Ranking minibinder variants against a thioredoxin-dependent peroxiredoxin

The surface that this minibinder covered on its target, a thioredoxin-dependent peroxiredoxin, centered on a loop running into the start of a helix, with an arginine close by. To one side, strands offered a methionine and a phenylalanine, and several lysines lay around the site. The binder was a helical protein of 71 residues.

Target sequence: MKDFLKVGDQAPEFYLPDQDGKMLKLADYAGKWLVLYFYPKDNTPGCSTEGIDFTALKDKFEDNGAEVLGISADSVKSHNNFCAKKNLGITLLSDEDKKTIQDYGVWQMKKMYGREFPGIVRTTYLINPYGEVVEVWKKVKVKEHAQKVLEKLIEKKS

Starting binder sequence: GKELERKIQKFVDDFVFFMEIVKEEAKDKGYSKEEAKAYEFYNAMIFIVDFHDDFMSEEELDIFVKRIAKL

Predicted complex (target, then binder):
């Protein structure tokens, strides 16, 4: 398994459909800040809360020159339904084959009760306008996370 | 109390709804009976782990687990 990206790394390429089937790539965000967050599964309580929190702050991210993208291994159909049900206003990218999830180092063996199983570790990367990772949050606890990411973005821009 | 019962019932309803989606996904993927069971188990674990740390006290988790075990 590839390890997490580090501050200073170039963000790996991606070419993935959003919840409407529109193909997006990293290069589409050149010249902008990018908040790229990875979450385990649509419709879980944590993933719902995280998406709602980023949606609530979307305009503040945009005012600071940043876009927010979420990535999971769920289908385009699942993302479409999830966005509609939770009224999410952010873009969700479908990585069903987990290539991007693996390239970003967020597919890891997780331990629970002495057993190991593979899964997406809830992780957020802050990527600058040149495609360089400048902050990493691993094993994210959802409460207040989106606000903390916004605060870090503002700090990095100053 | 009534607020605790309401909260737990919401979690149970959310879990039931989630697992219905997971079962449909397994069907859409063409999984065998054994593959579908493994997929369901994996996603139930994801739901519970995702939920415990941020949303439930230990007492609430215990009640929730006992409830879903009777489904």
């Amino acid at each position: 398994m590839k390890d997490f990206l580090k501050v200073g790394d170039q963000a790996p390429e991606f070419y993935l459909p959003d919840q409407d089937g529109k193909m997006l790539k990293l290069a589409d965000y050149a010249g902008k800040w990018l908040v790229l967050y990875f979450y385990p599964k649509d419709n879980t309580p944590g993933c719902s809360t995280e998406g709602i929190d980023f949606t609530a702050l979307k305009d503040k991210f945009e005012d600071n020159g940043a876009e927010v993208l979420g990535i999971s291994a769920d289908s385009v159909k699942s993302h479409n339904n999830f966005c509609a049900k939770k009224n999410l206003g952010i873009t969700l990218l479908s990585d069903e084959d987990k290539k991007t999830i693996q390239d970003y180092g967020v597919w890891q063996m997780k331990k629970m009760y002495g057993r190991e199983f593979p899964g997406i570790v809830r992780t957020t990367y802050l990527i600058n306008p040149y495609g360089e990772v400048v902050e990493v949050w691993k094993k994210v606890k959802v409460k207040e996370h989106a606000q903390k990411v916004l605060e870090k973005l503002i700090e990095k821009k100053s | 109390g009534k607020e605790l019962e309401r909260k737990i019932q919401k979690f149970v309803d959310d879990f039931v709804f989630f697992m219905e989606i997971v079962k449909e996904e397994a069907k859409d993927k063409g999984y065998s009976k054994e593959e579908a069971k493994a997929y369901e188990f994996y996603n139930a674990m994801i739901f519970i782990v995702d939920f415990h740390d941020d949303f439930m006290s230990e007492e609430e988790l215990d009640i929730f687990v006992k409830r879903i075990a009777k489904l």

Every structure and every change in binding described here was computed, not measured. At the start, binder helix 1 lay along target residues K41 to T44 and reached K85, while helix 2 crossed the site from target F117 and M112 to K141 and V142. Each trial made one mutation in the incumbent, meaning the best design so far, and compared the two.

In trial 1, the modeled complex suggested that D50→Y, in helix 2, greatly loosened binding relative to the starting design. The aspartate had formed a salt bridge with target R122 and hydrogen bonds to T44 and the backbone of G46. With tyrosine, the binder could not be placed reliably, so its new contacts were unknown. A large neutral ring probably could not replace a compact carboxylate among these polar partners. The starting design stayed.

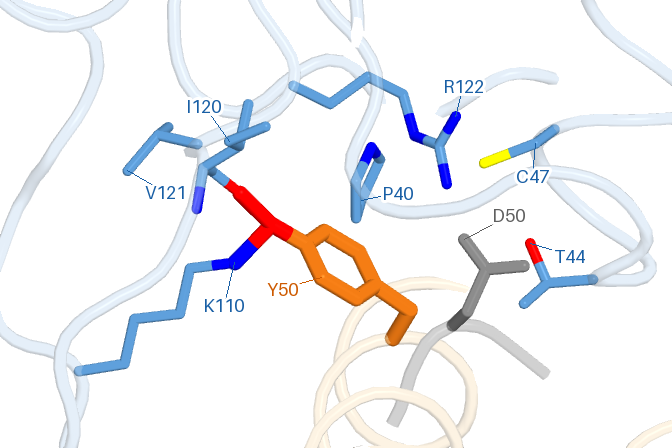
D50→Y near target T44, C47 and R122, with the old side chain gray, the new one orange and target residues blue. Each close-up shows one of several predicted models, with close polar atoms joined by dashes; the text follows the consensus of the predictions, so the two can differ.

In trial 2, swapping in F17→E on helix 1 was predicted to make a stronger binder. The phenylalanine had rested against target K85, and the glutamate formed a salt bridge with the same lysine. Elsewhere, binder D54 settled against target V142. Pairing with the lysine's positive charge was likely worth more than covering it with a ring. This variant became the incumbent.

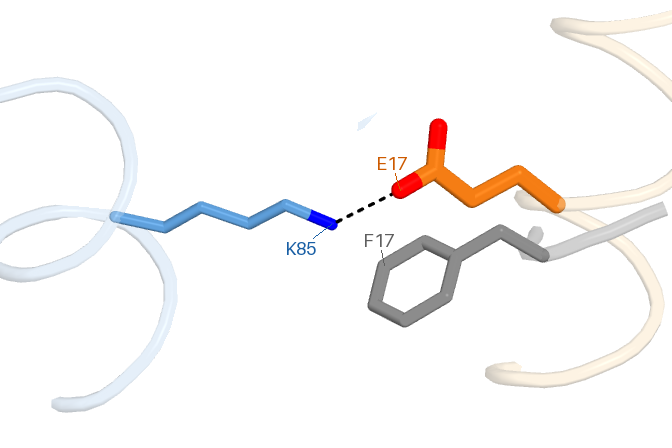
F17→E beside target K85.

The I21→L form, in trial 3, was expected to grip the target about as tightly as the incumbent. Both side chains leaned on target N43 from helix 1. The two are isomers that differ in where they branch, and this contact seemed indifferent to the distinction. The binder kept I21.

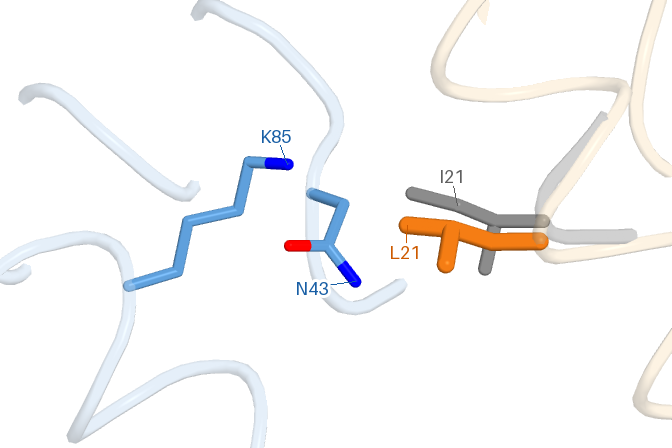
I21→L with target N43 and K85.

Owing to M45→I in helix 2, the modeled complex weakened in trial 4. Methionine had touched target M112 and F117, whereas isoleucine reached only F117, and the neighboring binder residue I46 lost its own contact with that ring. Isoleucine is also hydrophobic, but it is shorter and branches near the backbone, which may have kept it from spreading across the patch. The mutation was dropped.

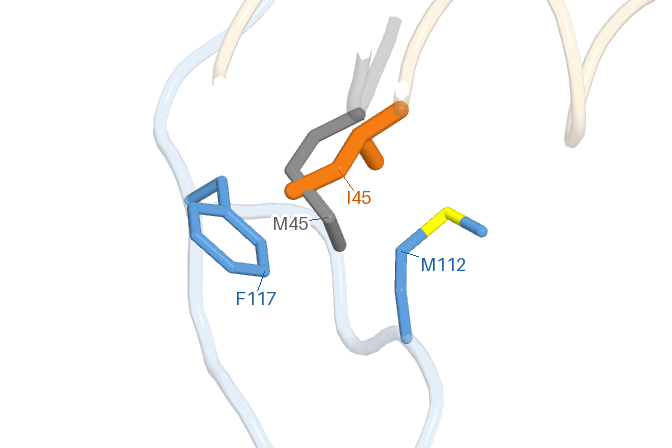
M45→I with target M112 and F117.

The F18→E variant of trial 5, set against the incumbent, was predicted to be a far weaker binder. From helix 1, the phenylalanine had lain across target K41, N43 and T44. The glutamate variant gave no trustworthy arrangement of the complex. Although a lysine was nearby, as at binder position 17, this ring probably supplied a broad face against the loop that a charge could not replace. F18 stayed.

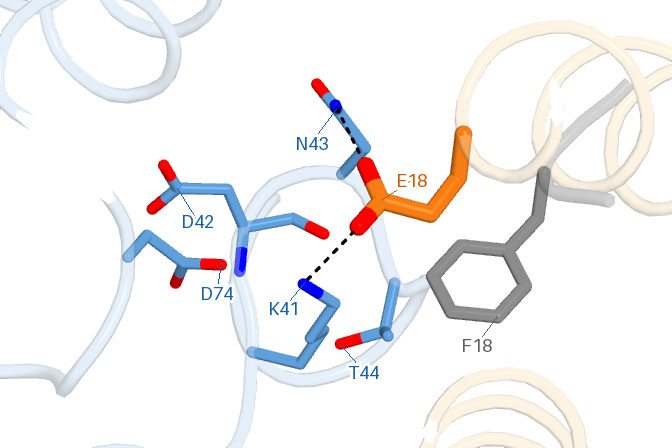
F18→E by the target loop from K41 to T44, and D74.

Trial 6 predicted that, should the binder carry D54→N in helix 2, its affinity would rise. Aspartate and asparagine both touched target V142 and hydrogen-bonded to its backbone. Farther off, binder M45 shifted from target F117 to Y113. The unchanged local contacts did not explain the gain, though a neutral amide may cost less to draw out of water than a carboxylate. N54 joined E17 in the incumbent.

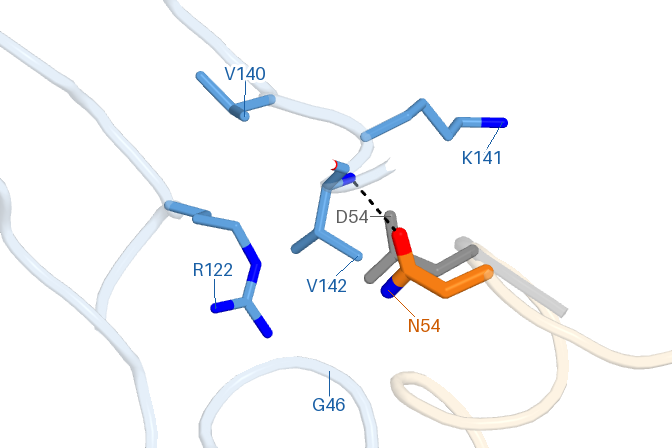
D54→N among target G46, R122, K141 and V142.

For trial 7, the model suggested that M45→E left binding essentially unchanged. The glutamate gave up methionine's contacts with target M112 and Y113 and formed a salt bridge with R115 instead. The new charge pair plausibly offset the lost nonpolar contact, so quite different chemistry could serve at one position. With no clear gain, the incumbent kept M45.

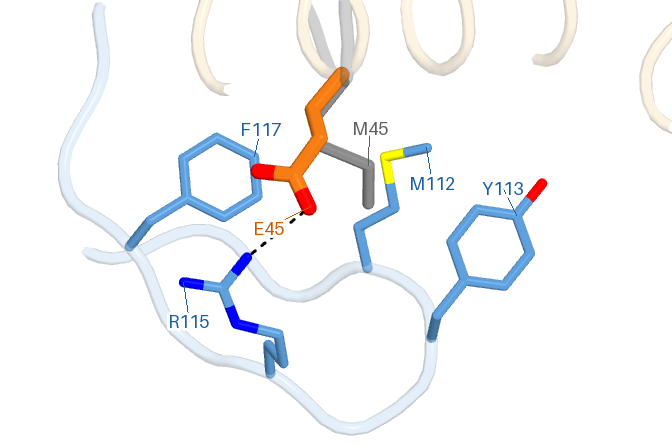
M45→E near target M112, Y113, R115 and F117.

Introducing D50→F in trial 8 left a much weaker binder by prediction. The ring lay against target G46 and R122, but the salt bridge to R122 and the hydrogen bonds to T44 and G46 were gone. Binder N43 also lost touch with target K41, while binder D53 gained a backbone hydrogen bond to K141. Mere contact was apparently a poor substitute for polar pairing, and the mutation was discarded.

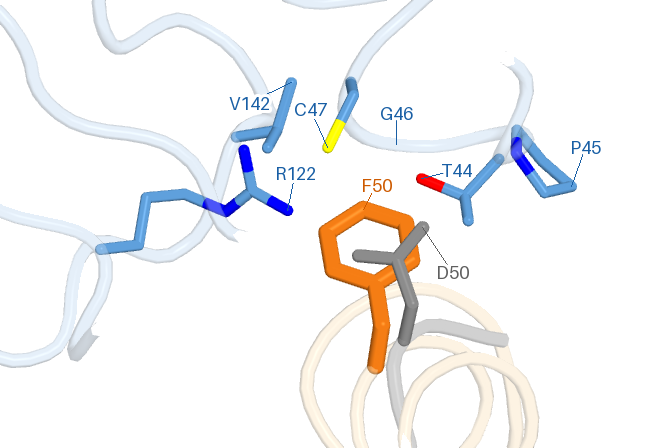
D50→F among target T44, G46, C47 and R122.

In trial 9, the M45→F form was computed to hold the target less tightly than the incumbent. Phenylalanine kept the contact with target M112 but lost Y113, and a new contact between binder F55 and target T49 did not make up the difference. Taken with isoleucine and glutamate, this suggested that position 45 suited a flexible, unbranched side chain more than it needed a hydrophobic one. Methionine remained.

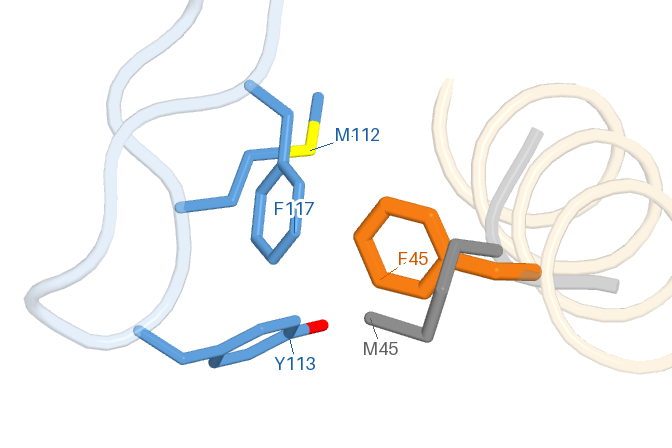
M45→F with target M112, Y113 and F117.

With D50→L in trial 10, the predicted complex weakened sharply. Leucine met target P40 and T44 but made none of the aspartate's polar bonds. Again binder N43 left target K41, and binder D53 gained a backbone hydrogen bond to K141. Because leucine is much nearer to aspartate in size than either ring, lost charge and hydrogen bonding seemed a likelier common cause than bulk. D50 was retained.

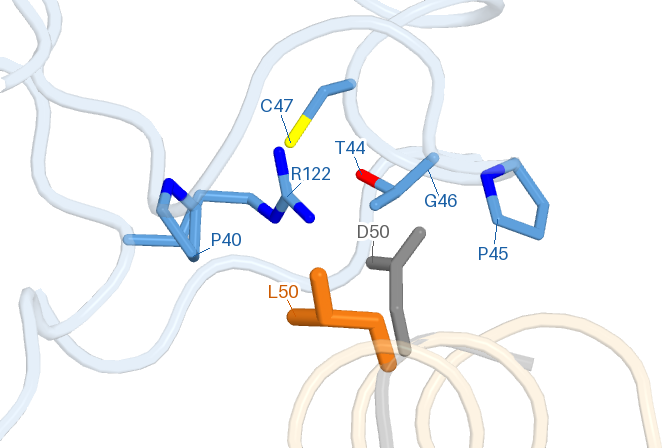
D50→L among target P40, T44, G46 and R122.

Compared with the incumbent, the Y39→R variant of trial 11 was modeled as a roughly equivalent binder. The helix 2 tyrosine had hydrogen-bonded to target K41, whereas arginine, which shares the lysine's charge, found no lasting partner. Elsewhere, binder K29 formed a salt bridge with target E96, binder F41 met R115, and binder M45 moved from Y113 to F117. These shifts may have balanced the lost bond. Y39 stayed.

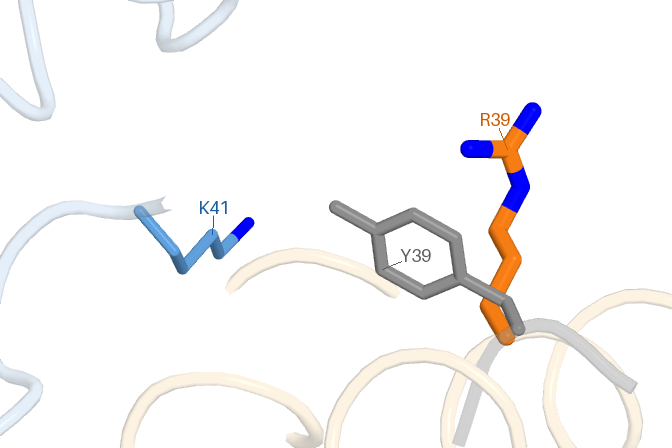
Y39→R beside target K41.

With the binder carrying F11→Y in helix 1, its predicted affinity rose in trial 12. Neither ring made a persistent contact with the target. The differences appeared along helix 2, where binder F41 met target R115, binder H52 met M112, and binder M45 traded Y113 for F117. The added hydroxyl may have altered how the helices sat, but the contacts offered no direct explanation. Y11 was carried forward with E17 and N54.

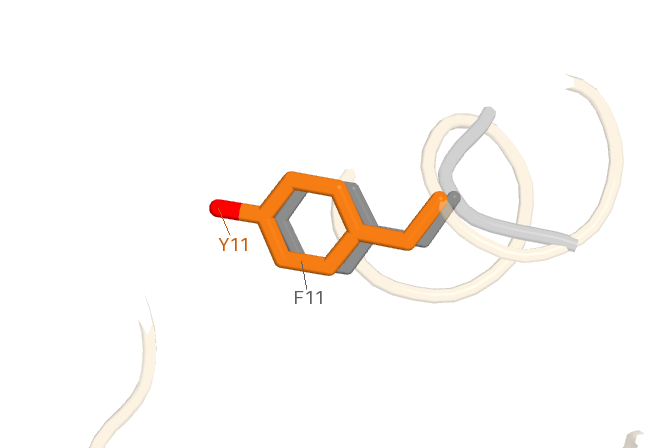
F11→Y, with no target residue near enough to be drawn.

The model in trial 13 indicated that I48→F, in helix 2, loosened binding relative to the new incumbent. Isoleucine had only grazed target M112 and Y113, and phenylalanine brushed M112 alone. Next door, binder F47 lost its contact with target T44. The larger ring may have disturbed the seating of the helix while adding little at the interface. The binder kept I48.

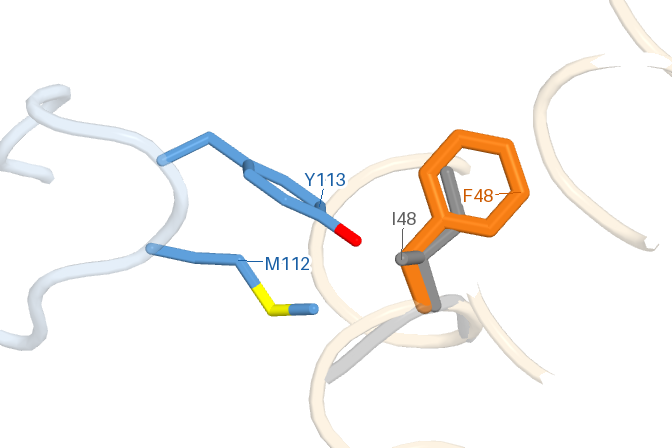
I48→F near target M112 and Y113.

Swapping in D53→Q, in trial 14, was expected to leave an about equally good binder. This helix 2 aspartate had formed a salt bridge with target K141 in the starting design, but by now it made only glancing contact with that lysine, as did glutamine. Its charge therefore seemed to contribute little in this incumbent, which went unchanged.

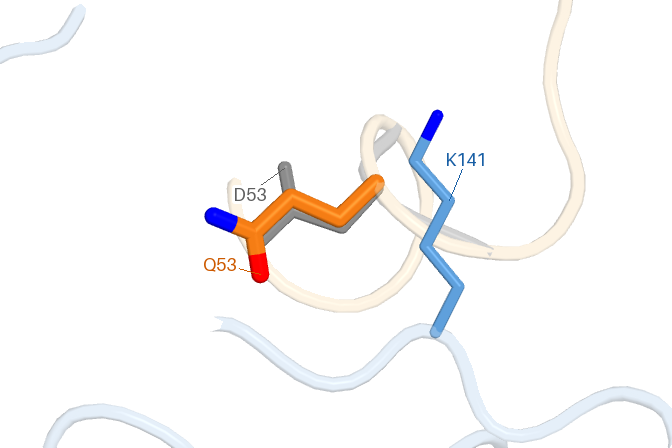
D53→Q beside target K141.

The V65→I form of trial 15 gripped the target about as tightly as the incumbent in the model. Valine and isoleucine both reached from helix 3 to the ring of target Y113. The extra carbon was accommodated but found no new partner, so V65 stayed.

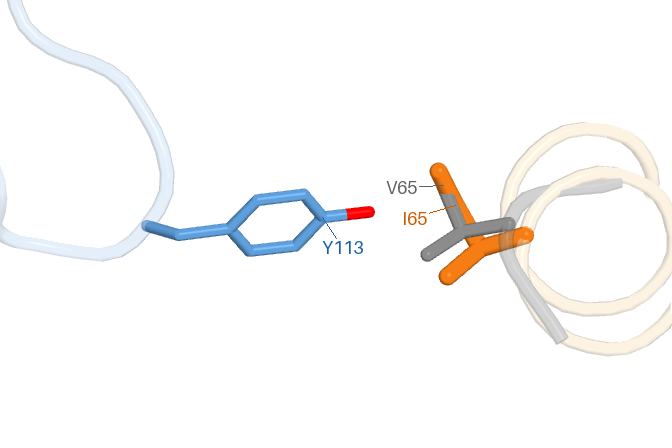
V65→I beside target Y113.

After I46→V in trial 16, the complex was predicted to hold together much as before. The helix 2 isoleucine had pressed against target F117, while the shorter valine only skimmed P40, K41 and T44. That contact with F117 was apparently dispensable, perhaps because binder Y42, M45 and V49 also covered the ring. I46 was kept.

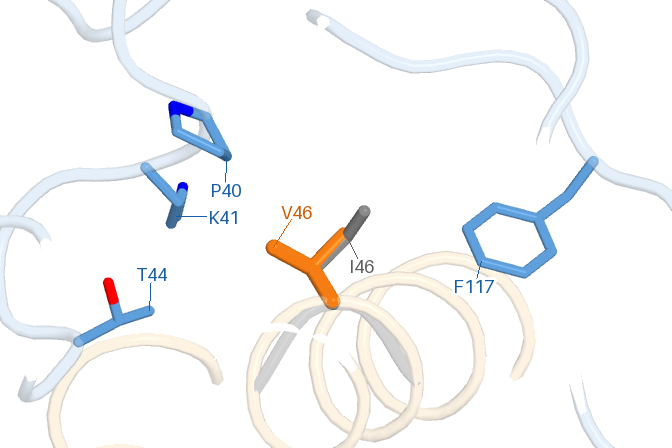
I46→V among target P40, K41, T44 and F117.

Set against the incumbent, the N54→F variant of trial 17 was a weaker binder by prediction. Phenylalanine spread over target R122, K141 and V142, but could not form asparagine's hydrogen bond to the V142 backbone. Of the residues tried here, asparagine alone combined that bond with a neutral side chain, which may be why it was favored. It remained in place.

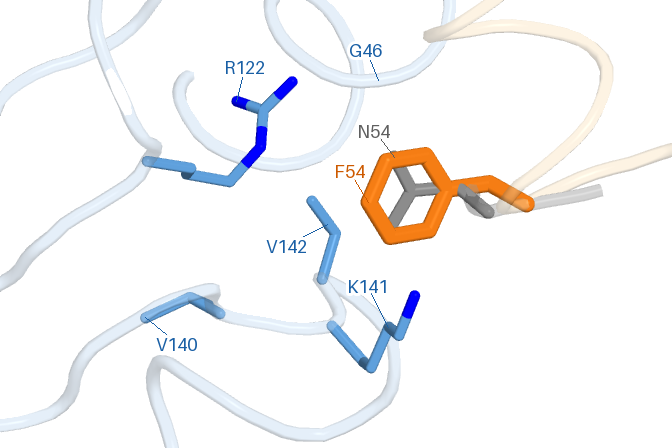
N54→F among target R122, K141 and V142.

Were the binder to carry F51→L in helix 2, trial 18 predicted, its affinity would increase. Leucine sat against target P45 just as phenylalanine had, and binder Y11 now reached that proline too. The smaller side chain may have preserved the nonpolar contact while making room for the tyrosine from helix 1. L51 entered the incumbent.

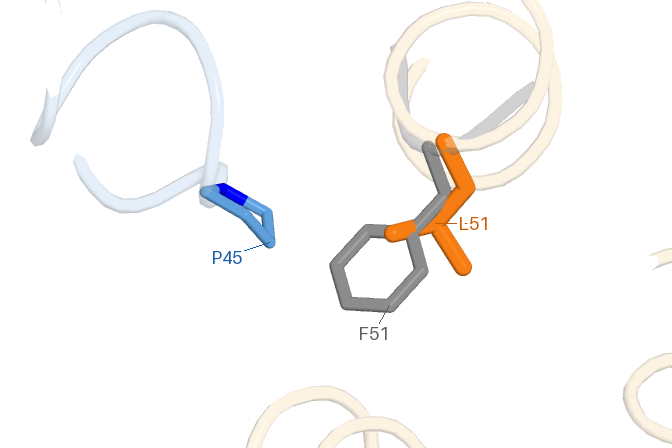
F51→L beside target P45.

In trial 19, the modeled complex suggested that V49→L, in helix 2, made little difference to binding. Valine had touched target M112 and F117, and leucine touched K110 and M112. Binder M45 gained target Y113 and binder I48 gained M112, but binder V65 lost Y113 and binder D53 lost its backbone hydrogen bond to K141. Gains and losses appeared to cancel, and V49 stayed.

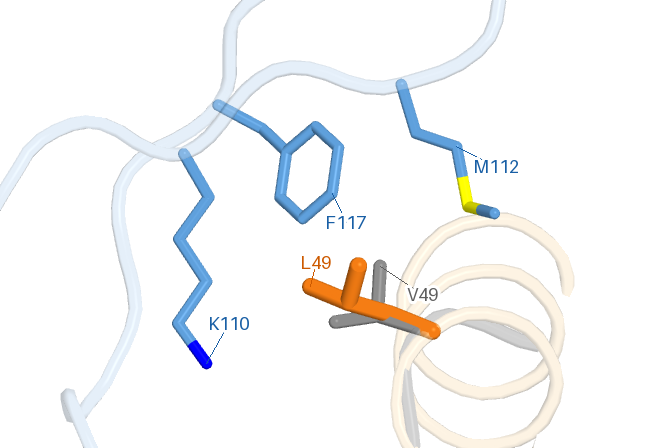
V49→L with target K110, M112 and F117.

The best design overall was the incumbent from trial 18, which carried F11→Y, F17→E, F51→L and D54→N. It was predicted to bind far better than the starting design, and its interface was modeled with confidence.

Final binder sequence: GKELERKIQKYVDDFVEFMEIVKEEAKDKGYSKEEAKAYEFYNAMIFIVDLHDNFMSEEELDIFVKRIAKL

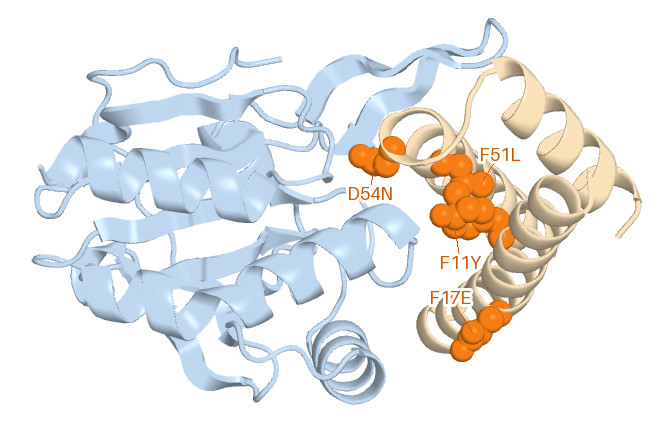
The whole final complex, with the target pale blue, the binder pale orange and the side chains that differ from the start shown as orange spheres.

For this target, the predictions most strongly favored keeping binder D50 and F18. Position 50 called for a small carboxylate to pair with target R122, T44 and the G46 backbone, and position 18 for a ring across target K41, N43 and T44, although only glutamate was tried in its place. They also favored an acid at binder position 17 opposite target K85, a neutral amide at 54 against the V142 backbone, and leucine at 51 with tyrosine at 11 around P45.

Facing target M112 and its neighbors, the predictions preferred a flexible, unbranched side chain at binder position 45, either methionine or a glutamate that reached R115. Binder positions 21, 39, 46, 49, 53 and 65 each tolerated the one substitution tried, without gain. The changes to avoid were aromatic or aliphatic residues at 50, an acid at 18, isoleucine at 45, and phenylalanine at 45, 48 or 54.